Scientist: The target is an archaeal hydroxyacylglutathione hydrolase: MKVHQLEVGGMQNFTYILEDERTSEAVIIDPSWDLDVILEVVEKNNLKIKYVINTHHHFDHTIGNEAVVKKTNSKIIQHKASTLKNDMTVSDGDTIRFGNSELAVFHTPGHSEDSICLIGDGKIFTGDTLFVGNCGRIDLPGGSARKLYHSLVDVISKLDENLLLYPGHNYGNSPTSTIGREKKTNFVLQPRTEDEFLEFMSSD

The starting antibody Fv, numbered sequentially along each chain, is: VH: EVQLLESGGGLVQPGGSLRLTCATSGFKTRYVLQSWVRQAPGKGLEWVSSYRNQYVNEYYADSVKGRFTISRDNSKSTLSLHMNSLRAEDSALYFCAKDGYNLPGHFALASWGQGTLVTVSS VL: DIQMTQSPSTLSASVGDRVTITCRASQSIYDFFAWYQQKPGKAPKLLIYTTSKRHSGVPSRFSGSGSGTEFTLTISSLQPDDFATYYCQHAGIYSSTFGQGTKVEIK

This is the structural model for those sequences.
Amino acid sequence: MKVHQLEVGGMQNFTYILEDERTSEAVIIDPSWDLDVILEVVEKNNLKIKYVINTHHHFDHTIGNEAVVKKTNSKIIQHKASTLKNDMTVSDGDTIRFGNSELAVFHTPGHSEDSICLIGDGKIFTGDTLFVGNCGRIDLPGGSARKLYHSLVDVISKLDENLLLYPGHNYGNSPTSTIGREKKTNFVLQPRTEDEFLEFMSSD
Amino acid sequence: EVQLLESGGGLVQPGGSLRLTCATSGFKTRYVLQSWVRQAPGKGLEWVSSYRNQYVNEYYADSVKGRFTISRDNSKSTLSLHMNSLRAEDSALYFCAKDGYNLPGHFALASWGQGTLVTVSS
Amino acid sequence: DIQMTQSPSTLSASVGDRVTITCRASQSIYDFFAWYQQKPGKAPKLLIYTTSKRHSGVPSRFSGSGSGTEFTLTISSLQPDDFATYYCQHAGIYSSTFGQGTKVEIK
């Protein structure tokens, strides 16, 4: 599975195009701004876009959905807790397949109710749940520090440390990382109680 | 109520240094973008530098890169602009400002101080 | 590097006039765009953010429109309080640029 990491728009967003190299079937994760950049990659590599997958419903991760679908005739996949228009929903433990590649769905609420991480081919796409060196904010509608704590502790921290980390925004000192590196260096993954985490996330 | 109060302006010779300070209160700073914007006498607005608190990012206009440093001290509720190698064209009223925060894509400057005057005189 | 070109530089108008100010970006800035009002000796005030959204307390006679590279501020019926200088801005996170300003003067 080949990853095209595209930094797009004015909010440091990463849009991902995941290519199954054997079949040229592909998925687009969180199409944002800069449709022309996305379509250039699709055309240059002769990709067949099967799905648009949104890690969550926030506008900067979904603004490109309609335009991409119109150009590629793809289908939109979102977590069942999303209130946005979609063609298919997924839940924790589901698998999304394209060509010979697959992505396992992990429900990781906290930044939003519908937040998911996607894992495949030694890679994890974390949306706004986990960044390089930080985590997503929890003060927007649908955010919950308590849910984010459990997503980080009960899901993320138990994952294979060799997974390559692909975040939703370029907010760190590197565009990528590993789960193992983040467990050592990212303050949000250091061992602590739920109450300590809630106090940290509510402090100014 | 949101308050932004600039200080530290004054008269300085070319090549000199100056530290501007903005006392901040009345808002949560965790996700806020804070900025310095300057205005030379009779001229328009010029963005100088911005600081993003949660992710500790610093941004600079090309005209000040390498000479100016922005920082924030949360314990003192202050934003600072350390200005080195000052030039005549840096003479301006310097405003401290912050964004309106809460929506993605909202980096417009919703709250402004009254400014502190910097005069670089050869 | 993004340039913001604002026009006109000066505009003479009477109370009750419809006033239109334009701003052009050198490349697409999407909706990372704002309008400000500034009166002599005062700090700027935010009028419009995200191209078309009025900031709290801004009268409904102010409206913003546009997208991408071209943006417009409209004052539907100019009031005495509206004689001021207006600035457009590319309101980006890593960099920002203001237009040169438009002075709206009494005719």

Where does it sit?

Colleague: VH covers the target's loop around Asn134 to Asp139, along with Tyr171 and the C-terminal tail, while VL and part of CDR-H3 lie near target Met11 and Trp33. All structures and outcomes here are computed, with each edit judged from a modelled interface rather than measured. Each mutant is compared with the template, the best design so far.

Scientist: What does VH Phe107Met do in CDR-H3?

Colleague: Predicted binding is reduced. The phenylalanine packs against target Met11, whereas methionine only grazes Met11 and Gly10. A broad, rigid ring probably covers this spot better than a flexible chain.

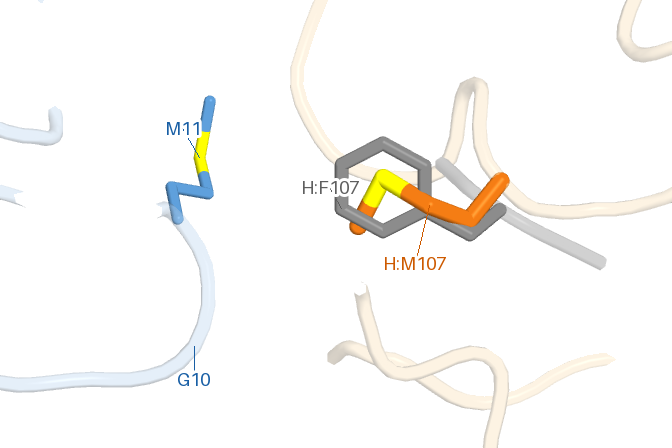
VH Phe107Met beside target Gly10 and Met11, with the old side chain gray, the new one orange and the target blue. Only one of the repeated predictions is pictured each time, with dashes for its possible hydrogen bonds; the text counts only contacts that most of the models share.

Scientist: And VH Gly105Arg, in the same loop?

Colleague: Predicted binding is essentially unchanged. Arginine packs against target Met11 and Phe59, which glycine hardly reaches, but the added contact brings no clear benefit, so glycine stays.

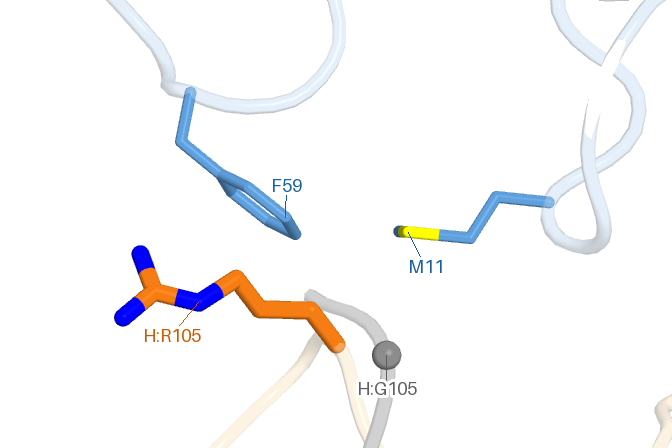
VH Gly105Arg with target Met11 and Phe59.

Scientist: What about VH Arg30Gly in CDR-H1?

Colleague: It ranks worse. Arginine lies against target Met201 and hydrogen-bonds to the backbone of Ser203. Glycine keeps only the bond from its own backbone to Asp204, and VH Arg52 also loses target Tyr171. A long side chain seems to help hold the tail.

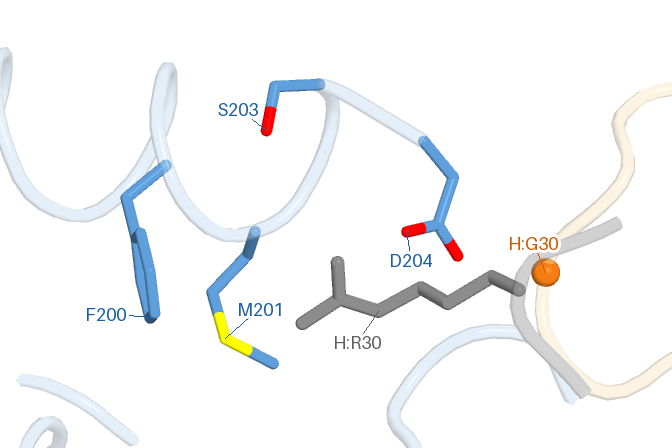
VH Arg30Gly with target residues Phe200, Met201, Ser203 and Asp204.

Scientist: How does VL Phe32Gln fare?

Colleague: Predicted affinity decreases sharply. This CDR-L1 ring rests on target Gly10, Met11 and Trp33, a largely nonpolar patch that a polar amide presumably suits poorly. The mutant has no reliable placement, so its contacts are unknown.

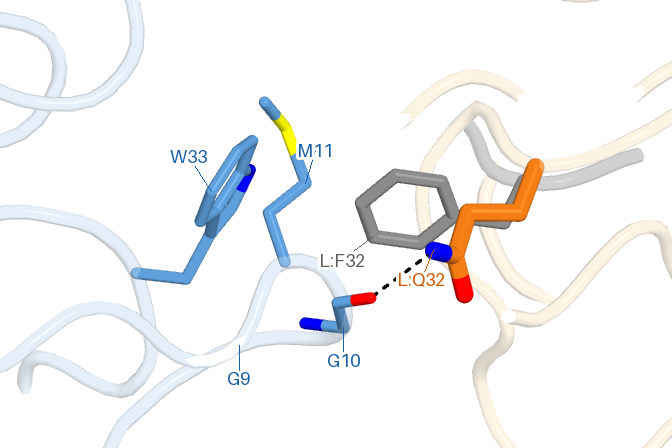
VL Phe32Gln near target Gly9, Gly10, Met11 and Trp33.

Scientist: Suppose we combine VH Arg30Lys + VL Ile93Asp.

Colleague: Predicted binding is improved, and this becomes the template. Lysine stays long and positive, keeps the backbone bond to target Asp204, and hydrogen-bonds to the backbone of Met201 instead of Ser203. In CDR-L3, aspartate only brushes the area around target Gly10 and Gln12, much as isoleucine does. The contacts don't explain the gain, and neither edit can be credited alone.

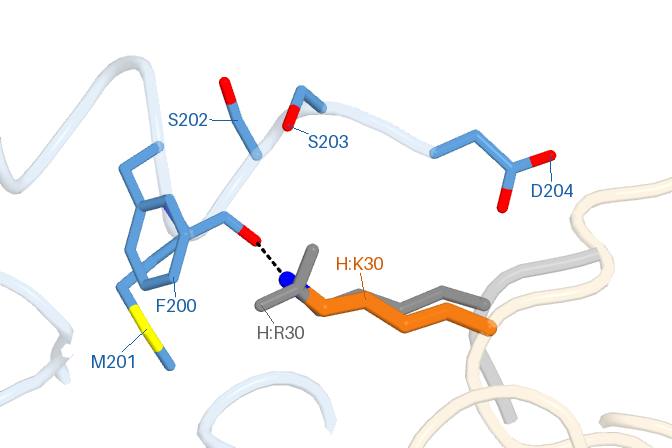
VH Arg30Lys with the target's tail, Phe200 through Asp204.

Scientist: What happens with VH Thr29Ile + VL Tyr30Phe?

Colleague: The pair is predicted to destabilize the complex severely, and no dependable pose emerges. Each edit removes a hydroxyl. In the template, VH Thr29 hydrogen-bonds to target Asp204, and VL Tyr30 bonds to Asp34 while packing on Trp33. Either loss could be responsible.

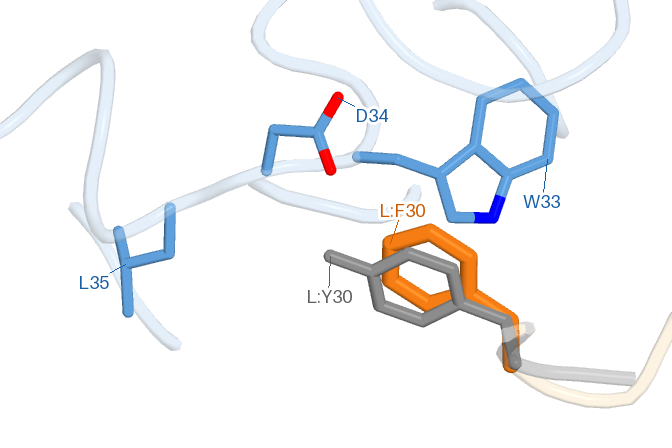
VL Tyr30Phe, overlaid on the template's pose, near target Trp33, Asp34 and Leu35.

Scientist: And VH Gln54Met + VL Gly92Leu?

Colleague: Predicted affinity increases, and both edits carry forward. In CDR-H2, glutamine hydrogen-bonds to target Asn134; methionine bonds to it through its backbone and adds packing against Cys135 and Arg137. In CDR-L3, leucine reaches target Trp33, where glycine has no steady contact. VH Tyr31 also gains contacts with target Arg137 and Ile138, although VL Tyr30 leaves Trp33 and Asp34. Extra nonpolar packing plausibly helps, but the two contributions can't be separated.

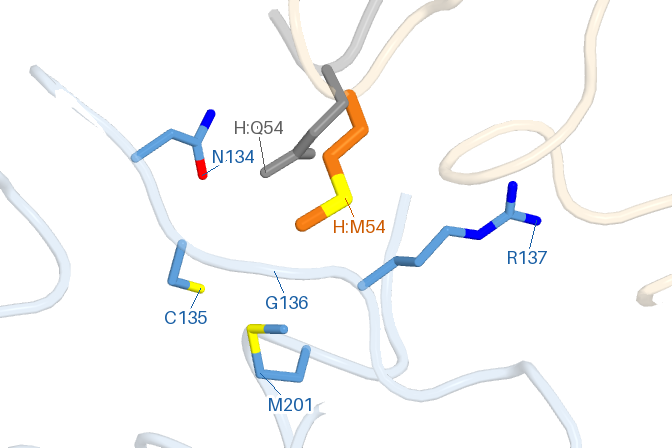
VH Gln54Met with target Asn134 through Arg137 and Met201.

Scientist: What comes of VH Tyr55Arg + VL Tyr30Phe?

Colleague: It ranks far worse, with no trustworthy pose. VH Tyr55 packs against target Phe131, Asn134 and Tyr171 and hydrogen-bonds to the backbone of Cys135 and Arg137. Arginine may fit badly there and would bring positive charge near Arg137. However, VL Tyr30, now against target Ile63, changes too, and that same edit appears in the earlier pair that loses its pose.

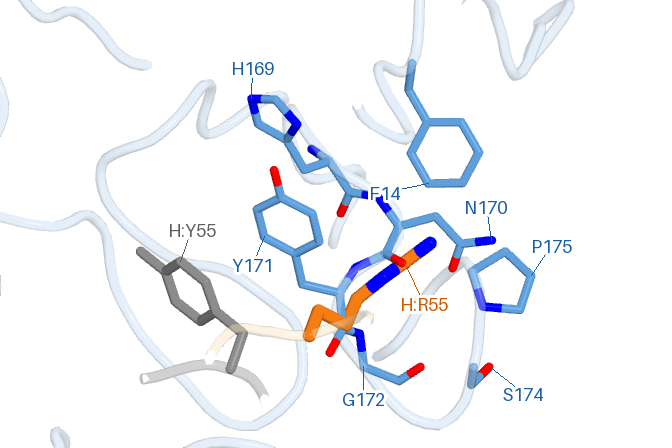
VH Tyr55Arg, overlaid on the template's pose, with target residues including Phe14, His169, Asn170 and Tyr171.

Scientist: How about VH Thr29Pro + VH Leu103Gly?

Colleague: Predicted binding is greatly reduced. Proline touches target Asp204 but has no backbone NH to donate, and the backbone bonds from both VH 29 and VH Lys30 to that residue disappear. Glycine gives up leucine's light touch on target Leu140 and Pro141. The lost bonds are a plausible cause, though added flexibility in CDR-H3 could contribute.

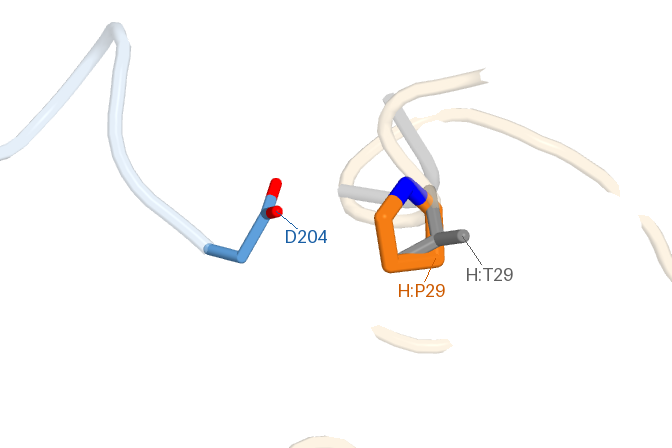
VH Thr29Pro beside target Asp204.

Scientist: What does VH Asn57Leu do on its own?

Colleague: It is predicted to boost binding, and it joins the template. Both residues pack against target Tyr171 from CDR-H2, so the partner is the same. Leucine is similar in size but nonpolar, and probably makes a better match for the aromatic ring.

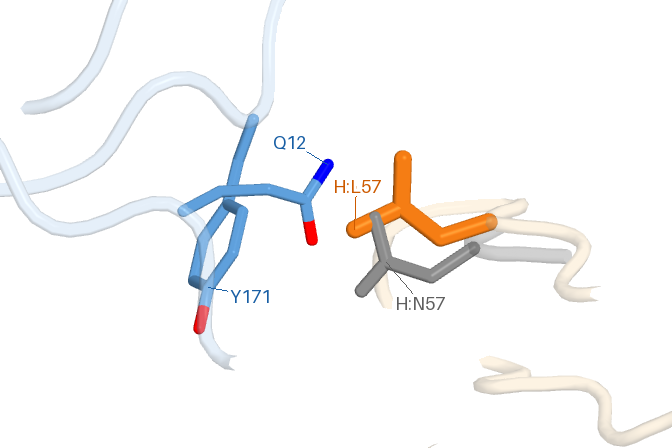
VH Asn57Leu with target Gln12 and Tyr171.

Scientist: And VH Tyr31Arg + VH Asn102Ser?

Colleague: Predicted affinity decreases steeply. VH Tyr31 lies along target Arg137, Ile138 and Asp139, bonding through its backbone to Arg137 and also to the backbone of Met201. Arginine retains only the Met201 bond. The shorter serine loses asparagine's hydrogen bond to target Asp139. Both edits loosen the hold on the same loop, so either may matter.

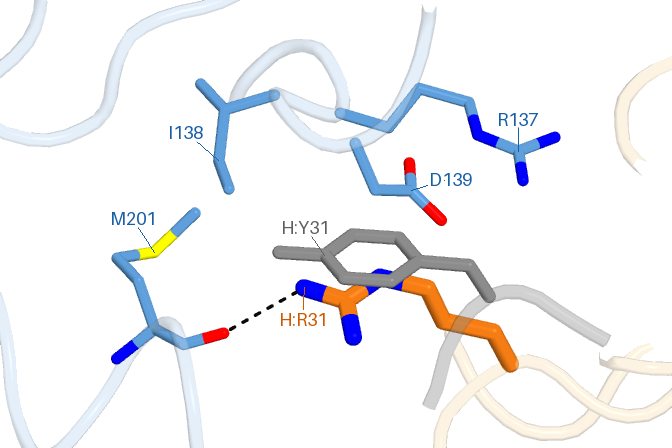
VH Tyr31Arg with target Arg137, Ile138, Asp139 and Met201.

Scientist: Where does VH Thr29Ser + VH Tyr55Leu land?

Colleague: It ranks worse. Serine preserves the backbone bond to target Asp204. Leucine still packs against target Phe131, Asn134 and Tyr171, but cannot make tyrosine's bonds to the backbone of Cys135 and Arg137, and VH Tyr31 loses hydrogen bonds too. That points toward VH 55, without clearing the serine.

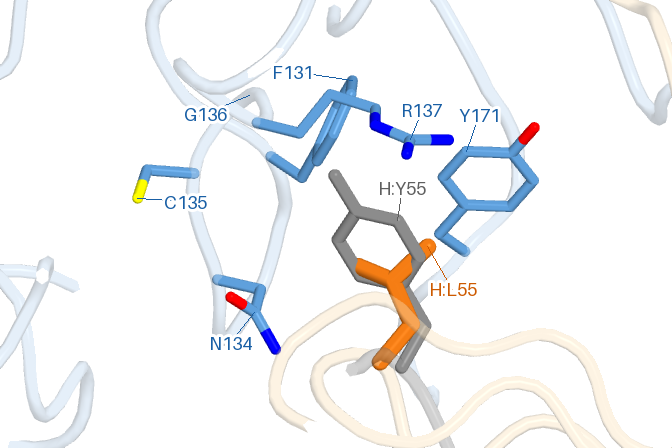
VH Tyr55Leu with target Phe131, Asn134 through Arg137, and Tyr171.

Scientist: What about VH Tyr55His alone?

Colleague: It is predicted to diminish binding. Histidine keeps the packing and the bond to target Cys135, but misses the backbone of Arg137. Nearby, VH Met54 loses contacts with target Asn134 and Arg137, and VH Arg52 loses its bond to Tyr171. Together with the leucine mutant, this suggests the site needs tyrosine's reach and hydroxyl as well as its packing.

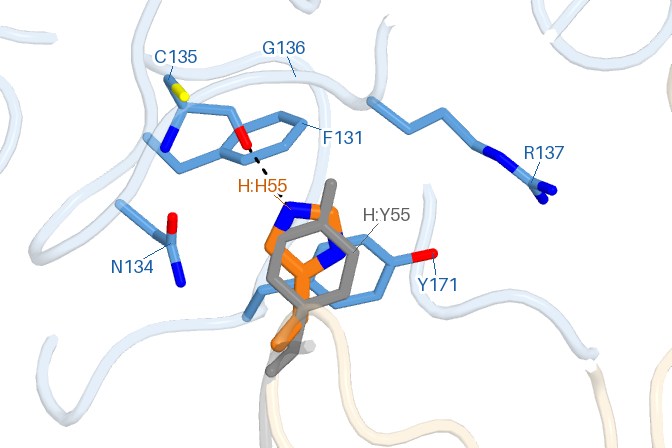
VH Tyr55His with target Phe131, Asn134 through Arg137, and Tyr171.

Scientist: How does VH Leu57Trp + VH Tyr59Phe compare?

Colleague: Predicted binding is drastically reduced, and the complex has no credible arrangement. Tryptophan may be too bulky where leucine meets target Tyr171. Phenylalanine lacks the hydroxyl for the hydrogen bond that VH Tyr59 makes while packing against target Gln12. Neither explanation is tested separately.

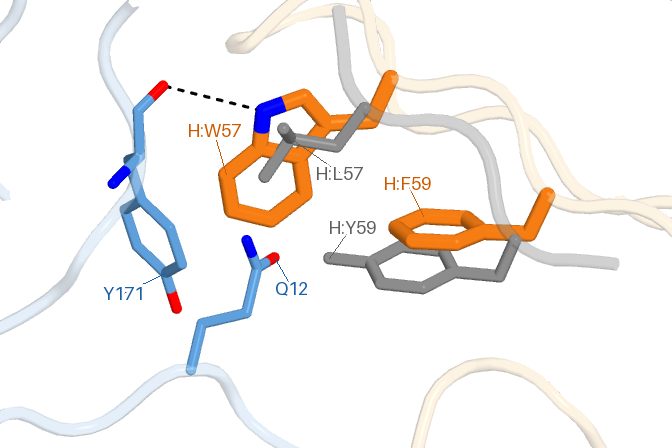
VH Leu57Trp + VH Tyr59Phe with target Gln12 and Tyr171.

Scientist: And VH Met54Phe + VH Glu58Lys?

Colleague: Predicted binding is about the same, so the template stands. Phenylalanine keeps methionine's contacts and adds packing on target Asn134 and Met201, while VH Tyr31 loses its backbone bond to Arg137. Neither residue at VH 58 touches the target steadily. The ring appears tolerated, unless the edits offset each other.

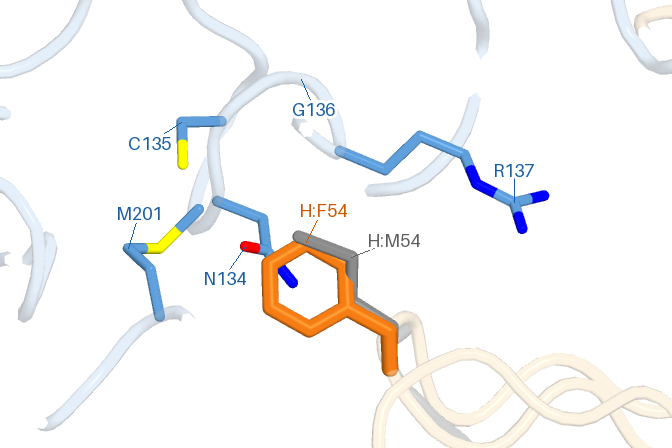
VH Met54Phe with target Asn134 through Arg137 and Met201.

Scientist: Which design is best overall?

Colleague: The one carrying VH Arg30Lys + VH Gln54Met + VH Asn57Leu + VL Gly92Leu + VL Ile93Asp. It ranks far better than the start, and its interface is predicted with confidence. Its sequence is: VH: EVQLLESGGGLVQPGGSLRLTCATSGFKTKYVLQSWVRQAPGKGLEWVSSYRNMYVLEYYADSVKGRFTISRDNSKSTLSLHMNSLRAEDSALYFCAKDGYNLPGHFALASWGQGTLVTVSS VL: DIQMTQSPSTLSASVGDRVTITCRASQSIYDFFAWYQQKPGKAPKLLIYTTSKRHSGVPSRFSGSGSGTEFTLTISSLQPDDFATYYCQHALDYSSTFGQGTKVEIK

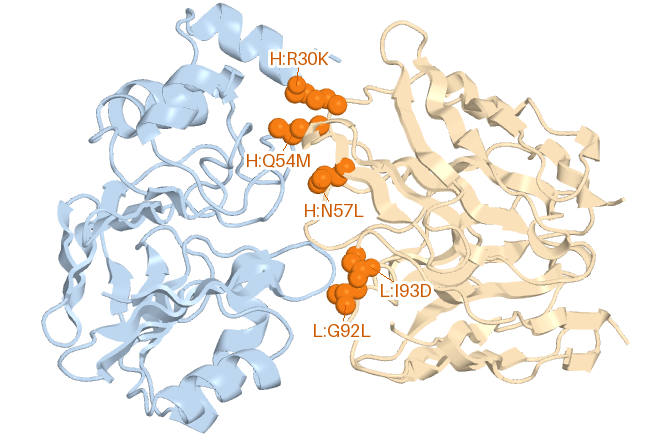
The whole final complex, with the target pale blue, the binder pale orange and side chains that differ from the start as orange spheres.

Scientist: So what does this target want from a binder?

Colleague: Along the target's Asn134 to Asp139 loop, the predictions favor residues that both pack and hydrogen-bond, especially VH Tyr55 and probably VH Tyr31, with VH Asn102 reaching Asp139. They favor nonpolar side chains alongside: leucine at VH 57 against target Tyr171 and, on evidence from paired edits, methionine or phenylalanine at VH 54 and leucine at VL 92 against target Trp33.

Aromatic rings are preferred at VH 107, on target Met11, and at VL 32, which ends up on target Phe59. The target's tail seems best held by a long, positive residue at VH 30 and backbone bonds from VH 29 and 30 to Asp204.

The predictions argue against replacing VH Tyr55, trimming VH 30 to glycine or making VL 32 polar. Proline at VH 29, tryptophan at VH 57 and removing the hydroxyl from VL Tyr30 or VH Tyr59 also look risky, though each appears only alongside another edit. Extra contact alone, as with arginine at VH 105, does not guarantee better predicted binding.